# A nanobody against cystathionine beta-lyase

The target was cystathionine beta-lyase from Cytophagales, possibly a single domain of the protein.

Target sequence: MIVVKKVSDIRDLDAGFTVREKVFVEEQRVPADAEYDIYDKTAHHYLATYNGEPVGAARWRKTEKGIKLERFAVLADYRNLQVGSALLQNVLEDVQTTYPEHLIYLHAQLPAVAFYSRHGFIKEGEIFSECAIDHYKMVYKA

Starting nanobody, numbered sequentially along the chain: QVQLVETGGGLVQPGGSLRLSCTASGFTVRKMIMTWYRQAPGKQRELVAVIWAGSDDTNYTDSVRGRFTISRDNTKNMVYLQMNSLKPEDTAVYYCNVFGRTSWGQGTQVTVSS

The predicted pose of the binder on its target:
Amino acid sequence: MIVVKKVSDIRDLDAGFTVREKVFVEEQRVPADAEYDIYDKTAHHYLATYNGEPVGAARWRKTEKGIKLERFAVLADYRNLQVGSALLQNVLEDVQTTYPEHLIYLHAQLPAVAFYSRHGFIKEGEIFSECAIDHYKMVYKA
Amino acid sequence: QVQLVETGGGLVQPGGSLRLSCTASGFTVRKMIMTWYRQAPGKQRELVAVIWAGSDDTNYTDSVRGRFTISRDNTKNMVYLQMNSLKPEDTAVYYCNVFGRTSWGQGTQVTVSS
Repeated sequence: MIVVKKVSDIRDLDAGFTVREKVFVEEQRVPADAEYDIYDKTAHHYLATYNGEPVGAARWRKTEKGIKLERFAVLADYRNLQVGSALLQNVLEDVQTTYPEHLIYLHAQLPAVAFYSRHGFIKEGEIFSECAIDHYKMVYKA
Repeated sequence: QVQLVETGGGLVQPGGSLRLSCTASGFTVRKMIMTWYRQAPGKQRELVAVIWAGSDDTNYTDSVRGRFTISRDNTKNMVYLQMNSLKPEDTAVYYCNVFGRTSWGQGTQVTVSS
């Protein structure tokens, strides 16, 4: 059973950071000081559990350009169980309730573009590189 | 390589105080969310205190709020845990880490006993 919740206590936040560590730092080899940043304090965090085990994390924050979705991570062994979709749907629901008039966007790594496209995001602009990884900006159109 | 070394543990009487130190290398503590955890015998490791990057805001578990203070010294690249009004239930091995990191140091033993 997949449960997604908005993080409201420090133990759930710690669990989400552990998922990000395993996915971005350990698996993708992102430097730790690039993965964790000053925005983690003020961002809105989400935790996904599968049968009570932490398996997914995400965050969003308000920027000058709109609402940026970031740090979507699902543990490798759980990637075909719709955890990512559950995370994204919960985040979108909360963002649209809180900021119904704001642009919602993200920077998708190329392998994730198809996933976001299936959930109402459209590519905008050209490929760009962040941390030596190619990305597209994608904007939520519904 | 990221390394964290915990020191300052020891035997202390109930009501006493102790200051733990964490020496970091391979990264800058100023840029990271730093944490103290503890593990009592037969129990799972639990989060005790957090100090946030940037503003240095802090969070504590309820059992230590008002008694423990986490701080950092960016010039020495160190993190501290000041523990006051210690109780026997504070007896544990204490670990310093980066929030969410899955690798652990040896920790430092704190024993509160008369």

All structures and binding effects were computed rather than measured, and may be mistaken.

## The CDR3 loop

The first design combined F99->N and G100->I in the nanobody's CDR3, which pushed predicted binding downward. One substitution exchanged an aromatic ring for a small amide, and the other put a branched side chain where there had been none. Neither this design nor the starting nanobody could be placed reliably on the target, so no contact could account for the difference.

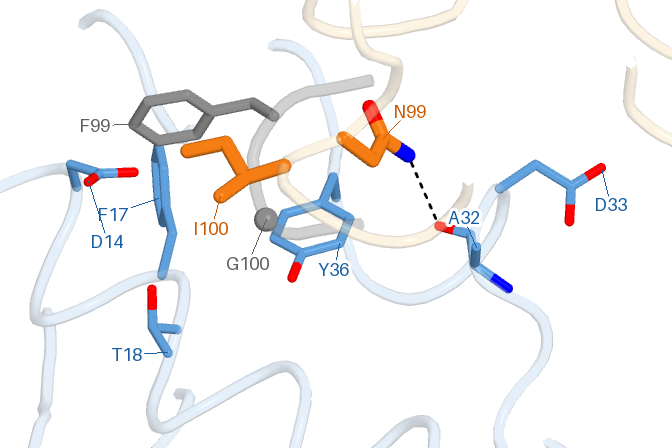
F99->N and G100->I near target D14, F17 and Y36, with the old binder laid onto the new pose, old side chains in gray, new ones in orange and target residues in blue. Only one of the repeated predictions is pictured each time, with dashes for its possible hydrogen bonds; some don't hold up in repeat predictions, and the text doesn't count them.

With G100->Q and T102->R applied to the same loop, the modelled association weakened. Both side chains were longer than those they replaced, and arginine added a positive charge, but the binding position remained uncertain. The starting nanobody remained the parent sequence, the one on which the next design was built.

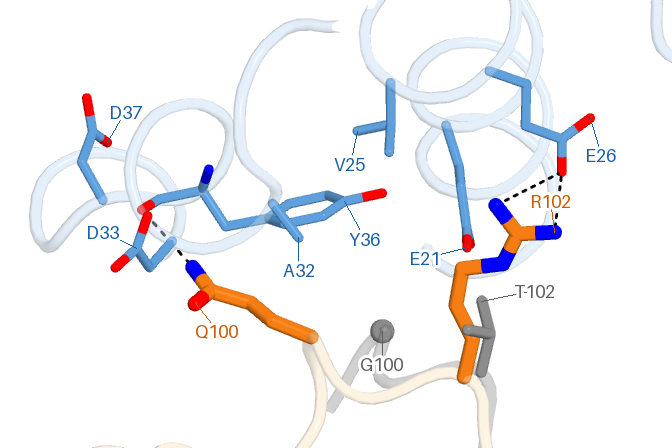
G100->Q and T102->R near target E21, V25 and E26, with the old binder laid onto the new pose.

## CDR2 and CDR1

The computed effect of S55->L and D57->F on affinity was detrimental. Two small polar residues in CDR2 became hydrophobic, and a negative charge disappeared. Such side chains generally help when they have a complementary surface to cover, but no dependable arrangement emerged to show one.

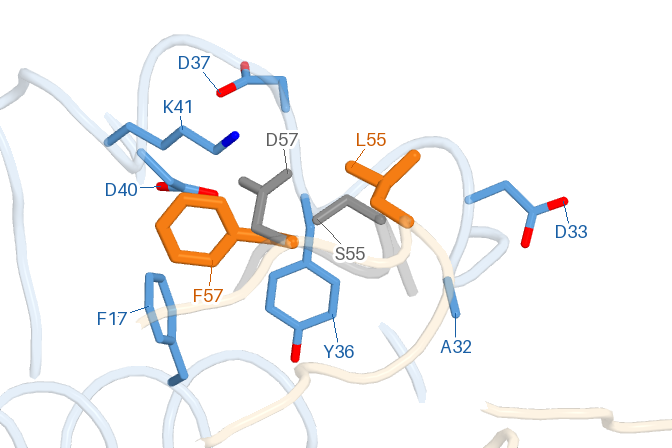
S55->L and D57->F near target Y36, D40 and K41, with the old binder laid onto the new pose.

After M32->Y in CDR1 and N59->I in CDR2, the parent sequence was roughly matched as a predicted binder. This time contacts could be read from the model. Nanobody Y32 rested against target A32 and D33 and hydrogen-bonded to the backbone of D33, while nanobody I59 only grazed target I10. These contacts brought no clear advantage, and the substitutions were not kept.

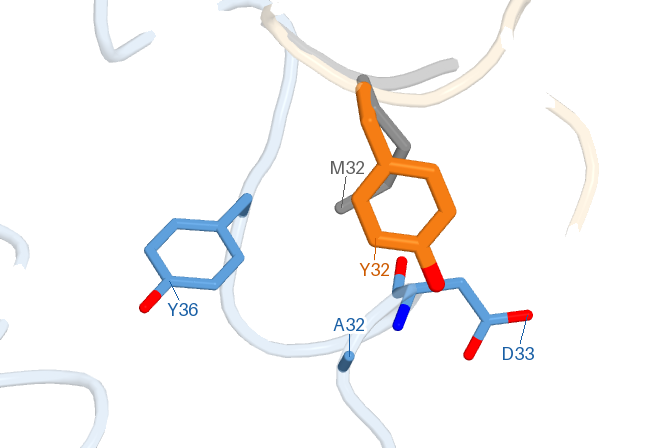
M32->Y beside target A32, D33 and Y36.

Pairing M32->Y with T102->A in CDR3 instead drove predicted binding down. The tyrosine was the same as before, but its partner substitution removed a hydroxyl group from another loop, and the model no longer settled on a position. Tyrosine at 32 was evidently not enough by itself to secure the earlier arrangement.

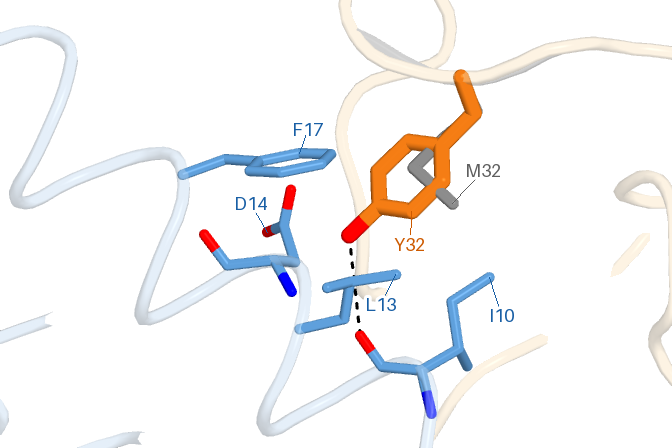
M32->Y near target I10, L13, D14 and F17, with the old binder laid onto the new pose.

When M32->T and S55->Y were applied, the hold on the target was expected to weaken. The CDR1 side chain became shorter and more polar, while CDR2 acquired a large ring. Neither could be assigned a trustworthy contact, leaving the decline unexplained.

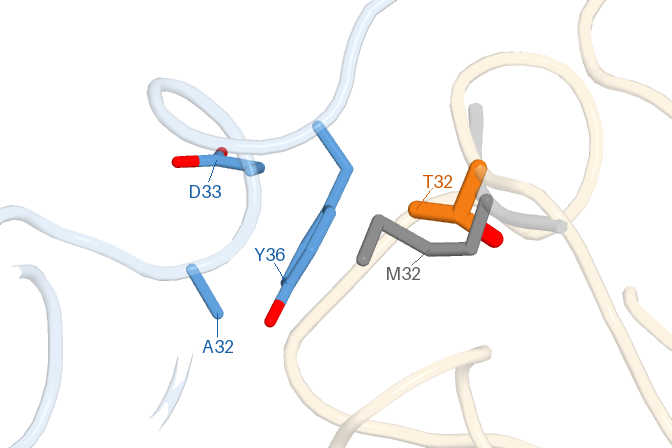
M32->T beside target A32, D33 and Y36.

## Substitutions spanning CDR2 and CDR3

For S55->P with G100->E, the predicted effect on affinity was unfavorable. Proline restricts a backbone, and replacing glycine removes conformational freedom, so both loops may have been constrained. With the complex still poorly defined, that remained conjecture.

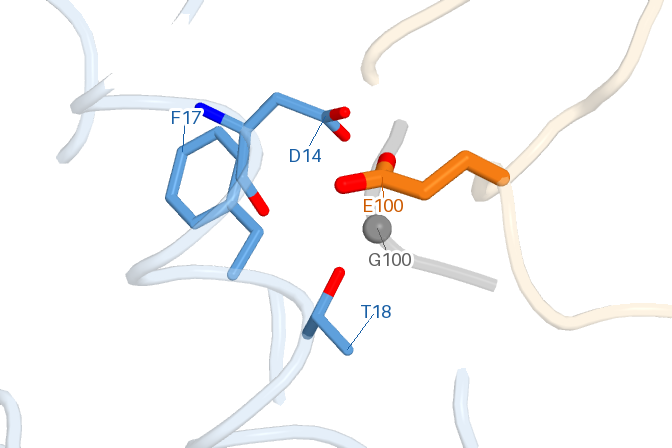
G100->E beside target D14, F17 and T18.

Set against a design carrying S55->R and G100->D, the parent sequence remained the better predicted binder. The substitutions placed a positive charge in CDR2 and a negative one in CDR3, but no reliable model showed a partner for either.

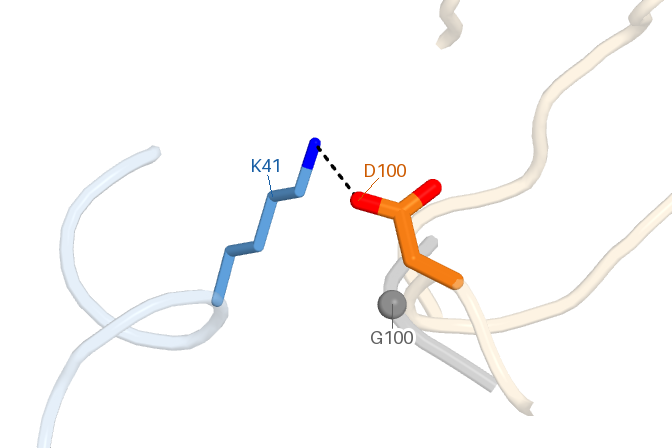
G100->D and target K41, with the old binder laid onto the new pose.

N59->K and R101->K together lowered computed binding. The first added a positive charge to CDR2. The second preserved one in CDR3 but traded arginine's broad guanidinium group for an amine with fewer hydrogen-bond donors. The placement was again too uncertain to show which mattered.

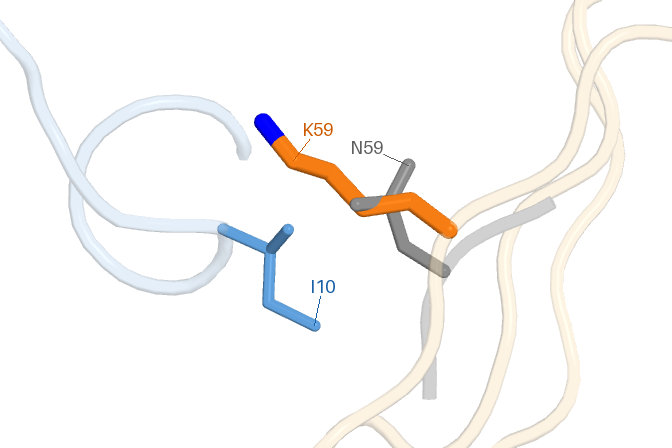
N59->K beside target I10.

## The CDR2 surface

Once W52->Y and N59->D were introduced, the modelled interaction weakened. Position 52 stayed aromatic but offered a smaller ring, and position 59 became acidic with little change in size. No credible binding mode resulted, and the starting nanobody was still the parent sequence.

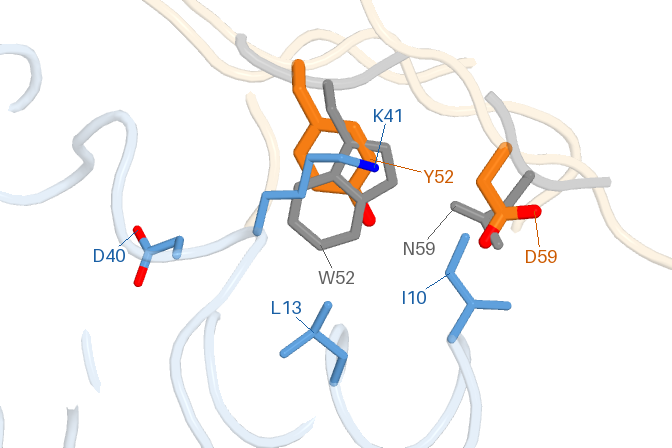
W52->Y and N59->D near target I10, L13, D40 and K41.

## The surface around target F17

The predicted effect of I33->H in CDR1 and F99->L in CDR3 was strongly beneficial. Where the parent had lacked a defined position, nanobody H33 now lay against target F17, Y36 and D40 and formed a hydrogen bond to D40. Nanobody L99 sat against target D14 and F17, so the two loops met at the same phenylalanine.

Histidine plausibly suited this spot because it offered both a flat ring for the aromatic neighbors and a nitrogen for the carboxylate, neither of which isoleucine could supply. Leucine remained hydrophobic while taking less room than phenylalanine. Their separate contributions could not be told apart, and both passed into the new parent sequence.

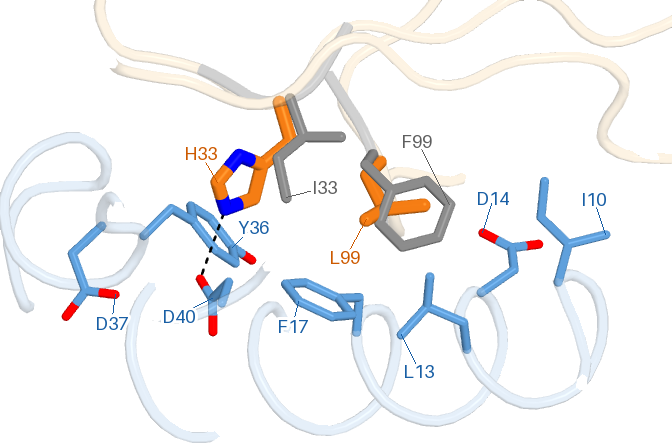
I33->H and F99->L among target D14, F17, Y36 and D40.

Against a design with N59->E in CDR2 and G100->H in CDR3, the new parent sequence was by far the better predicted binder. Nanobody N59 had only brushed target I10 and K41, whereas E59 leaned on I10 and made a salt bridge to K41. H100 reached target F17, E21 and Y36, but the hydrogen bonds from the G100 backbone to target D14 and T18 were gone.

Losses extended to unchanged residues. Nanobody R101 gave up its packing and salt bridge with target E21, and nanobody M32 left target Y36. A likely reading was that glycine let CDR3 approach the helix bearing D14, T18 and E21 closely, and that a side chain there displaced the loop, although E59 may have contributed.

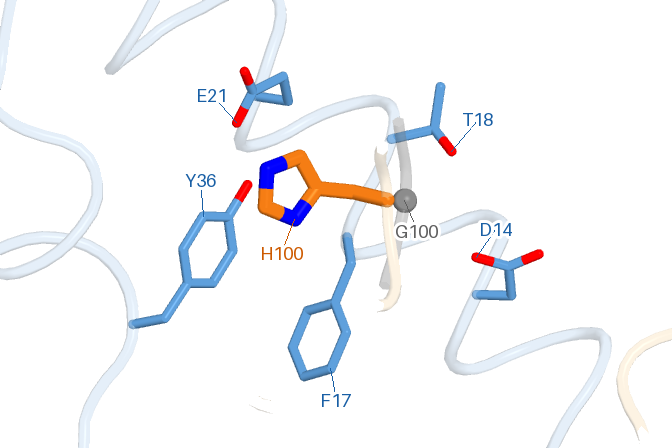
G100->H beside target D14, F17, T18, E21 and Y36.

## The target loop from Y36 to I38

T28->N in CDR1 and A53->K in CDR2 moved predicted binding upward. Nanobody position 28 had no persistent contact with the target as either threonine or asparagine. At 53, alanine had scarcely reached target I38, while lysine extended along D37 and hydrogen-bonded to the backbone of target D33 and Y36.

Lysine's long chain and terminal amine are well suited to reaching exposed backbone carbonyls, and the acidic surroundings probably welcomed its charge. The contacts therefore pointed to K53, though it was never tested without N28. Both were carried forward in the parent sequence.

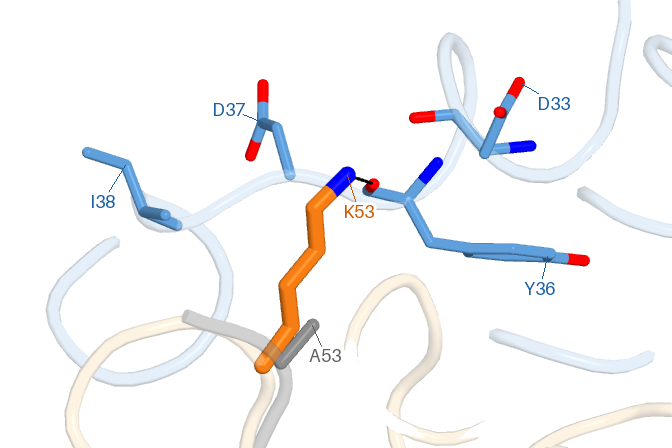
A53->K beside target D33, Y36, D37 and I38.

## Around target F17, T18 and D40

With H33->L and L99->W in place, the computed interaction weakened sharply. Nanobody L33 still met target F17 and Y36 but lost both the packing and the hydrogen bond that histidine had made with D40. W99 spread across target I10, L13, D14 and F17 and hydrogen-bonded to D14, where the parent's leucine had rested on F17 alone.

Elsewhere, nanobody D57 gained a salt bridge to target K41, and nanobody T102 a hydrogen bond to target E26. However, the links from nanobody G100 to target T18, R101 to E21 and M32 to Y36 all broke. The bulky indole may have shifted the binder just as its attachment at D40 was removed, and the new contacts apparently could not compensate.

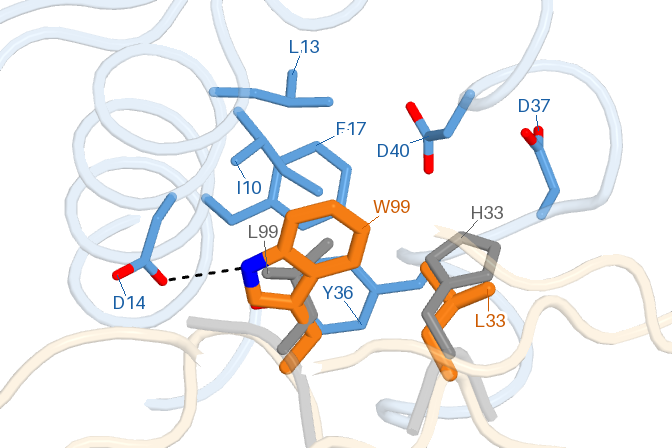
H33->L and L99->W among target L13, D14, F17, Y36 and D40.

The expected effect of W52->L and G100->N on affinity was severely detrimental. In the parent, nanobody W52 had covered target L13, D40 and K41, and the G100 backbone had bonded to target T18. After the substitutions, no dependable binding position remained. Leucine offered much less surface than the indole, and asparagine may have crowded the CDR3 backbone; either or both could have been responsible.

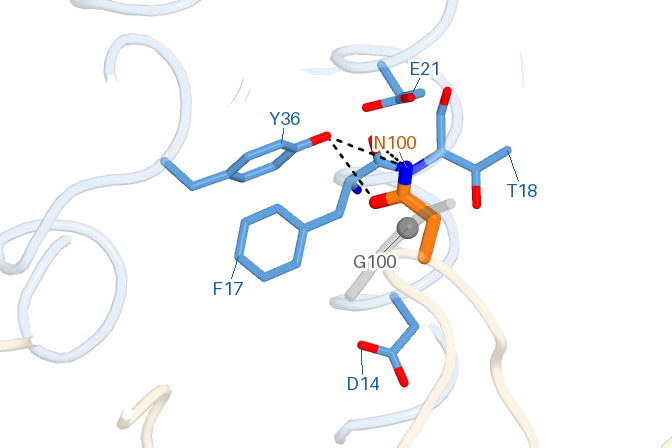
G100->N beside target D14, F17, T18, E21 and Y36.

With H33->N and W52->F, the design fell far short of the parent sequence as a predicted binder. Although asparagine can form hydrogen bonds, nanobody N33 made none to target D40 and only skimmed F17, Y36 and D40. Nanobody F52 retained target L13 and K41 but no longer reached D40.

New packing of nanobody K53 on target Y36, N59 on I10 and L99 on D14 did not make up the difference. Both smaller side chains had withdrawn from the same aspartate, suggesting that reach and shape mattered here, beyond simply keeping one residue polar and the other aromatic.

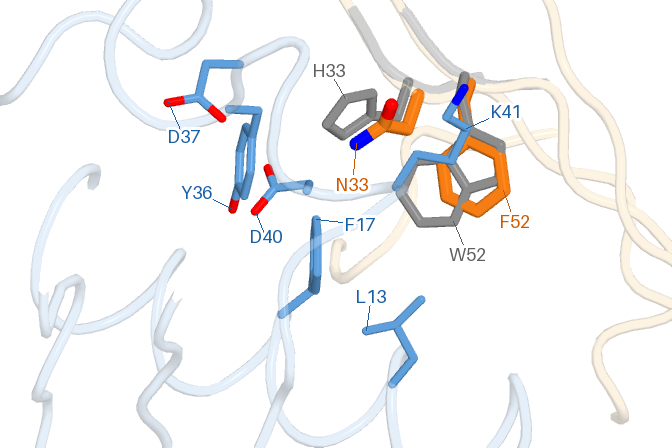
H33->N and W52->F among target L13, F17, Y36, D40 and K41.

## The contacts at target A32, D33 and K41

M32->L in CDR1 and D57->S in CDR2 raised predicted binding. Nanobody L32 kept methionine's contacts with target A32 and D33 but no longer touched Y36. Nanobody S57 lay against target K41, as the aspartate had.

These contacts did not explain the gain. Leucine's lower flexibility may have helped, as may the removal of a negative charge near a largely acidic surface, but the design did not separate the two. Both substitutions were kept.

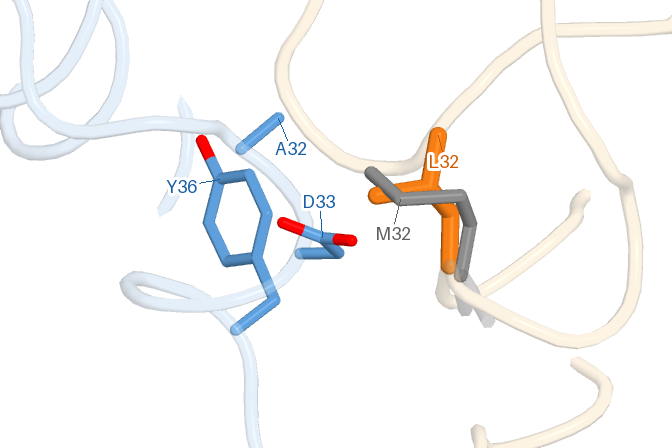
M32->L beside target A32, D33 and Y36.

## The assembled interface

This last design was the best overall, with a confidently modelled interface and far better predicted binding than the starting nanobody. It carried T28->N, M32->L, I33->H, A53->K, D57->S and F99->L.

Final sequence: QVQLVETGGGLVQPGGSLRLSCTASGFNVRKLHMTWYRQAPGKQRELVAVIWKGSDSTNYTDSVRGRFTISRDNTKNMVYLQMNSLKPEDTAVYYCNVLGRTSWGQGTQVTVSS

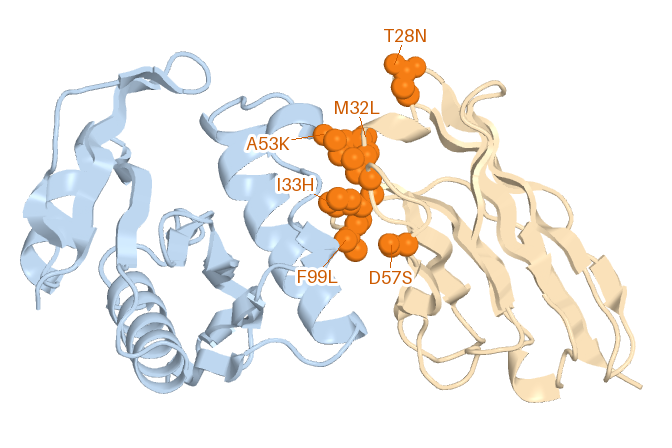
The whole final complex, with the target in pale blue, the nanobody in pale orange and the side chains that differ from the start as orange spheres.

The predictions favored a binder that covered target F17 and Y36 while satisfying the surrounding acidic residues. At the center, they preferred histidine at nanobody position 33, bonded to target D40, a moderately sized leucine at 99 against F17, and the broad tryptophan at 52 across L13, F17, D40 and K41. In CDR3 they favored glycine at 100, with its backbone bonded to target T18, and arginine at 101, paired with E21.

Around that center, the favored design used a long, basic side chain at 53 to reach the backbone of target D33 and Y36. Nanobody K31 formed a salt bridge with target D33, and L32 rested on A32 and D33. The small, neutral S57 and N59 met target K41, the latter through a hydrogen bond. The framework also took part, with nanobody Y37 hydrogen-bonded to target D14, L47 against I10 and D14, and V50 of CDR2 beside it on I10.

The predictions disfavored designs that put a side chain at 100, reduced the ring at 52, replaced the histidine at 33 or installed tryptophan at 99, though each of these was tested only alongside another substitution. Extra packing or a new salt bridge brought no predicted benefit when it came at the expense of the bonds to target T18, E21 or D40.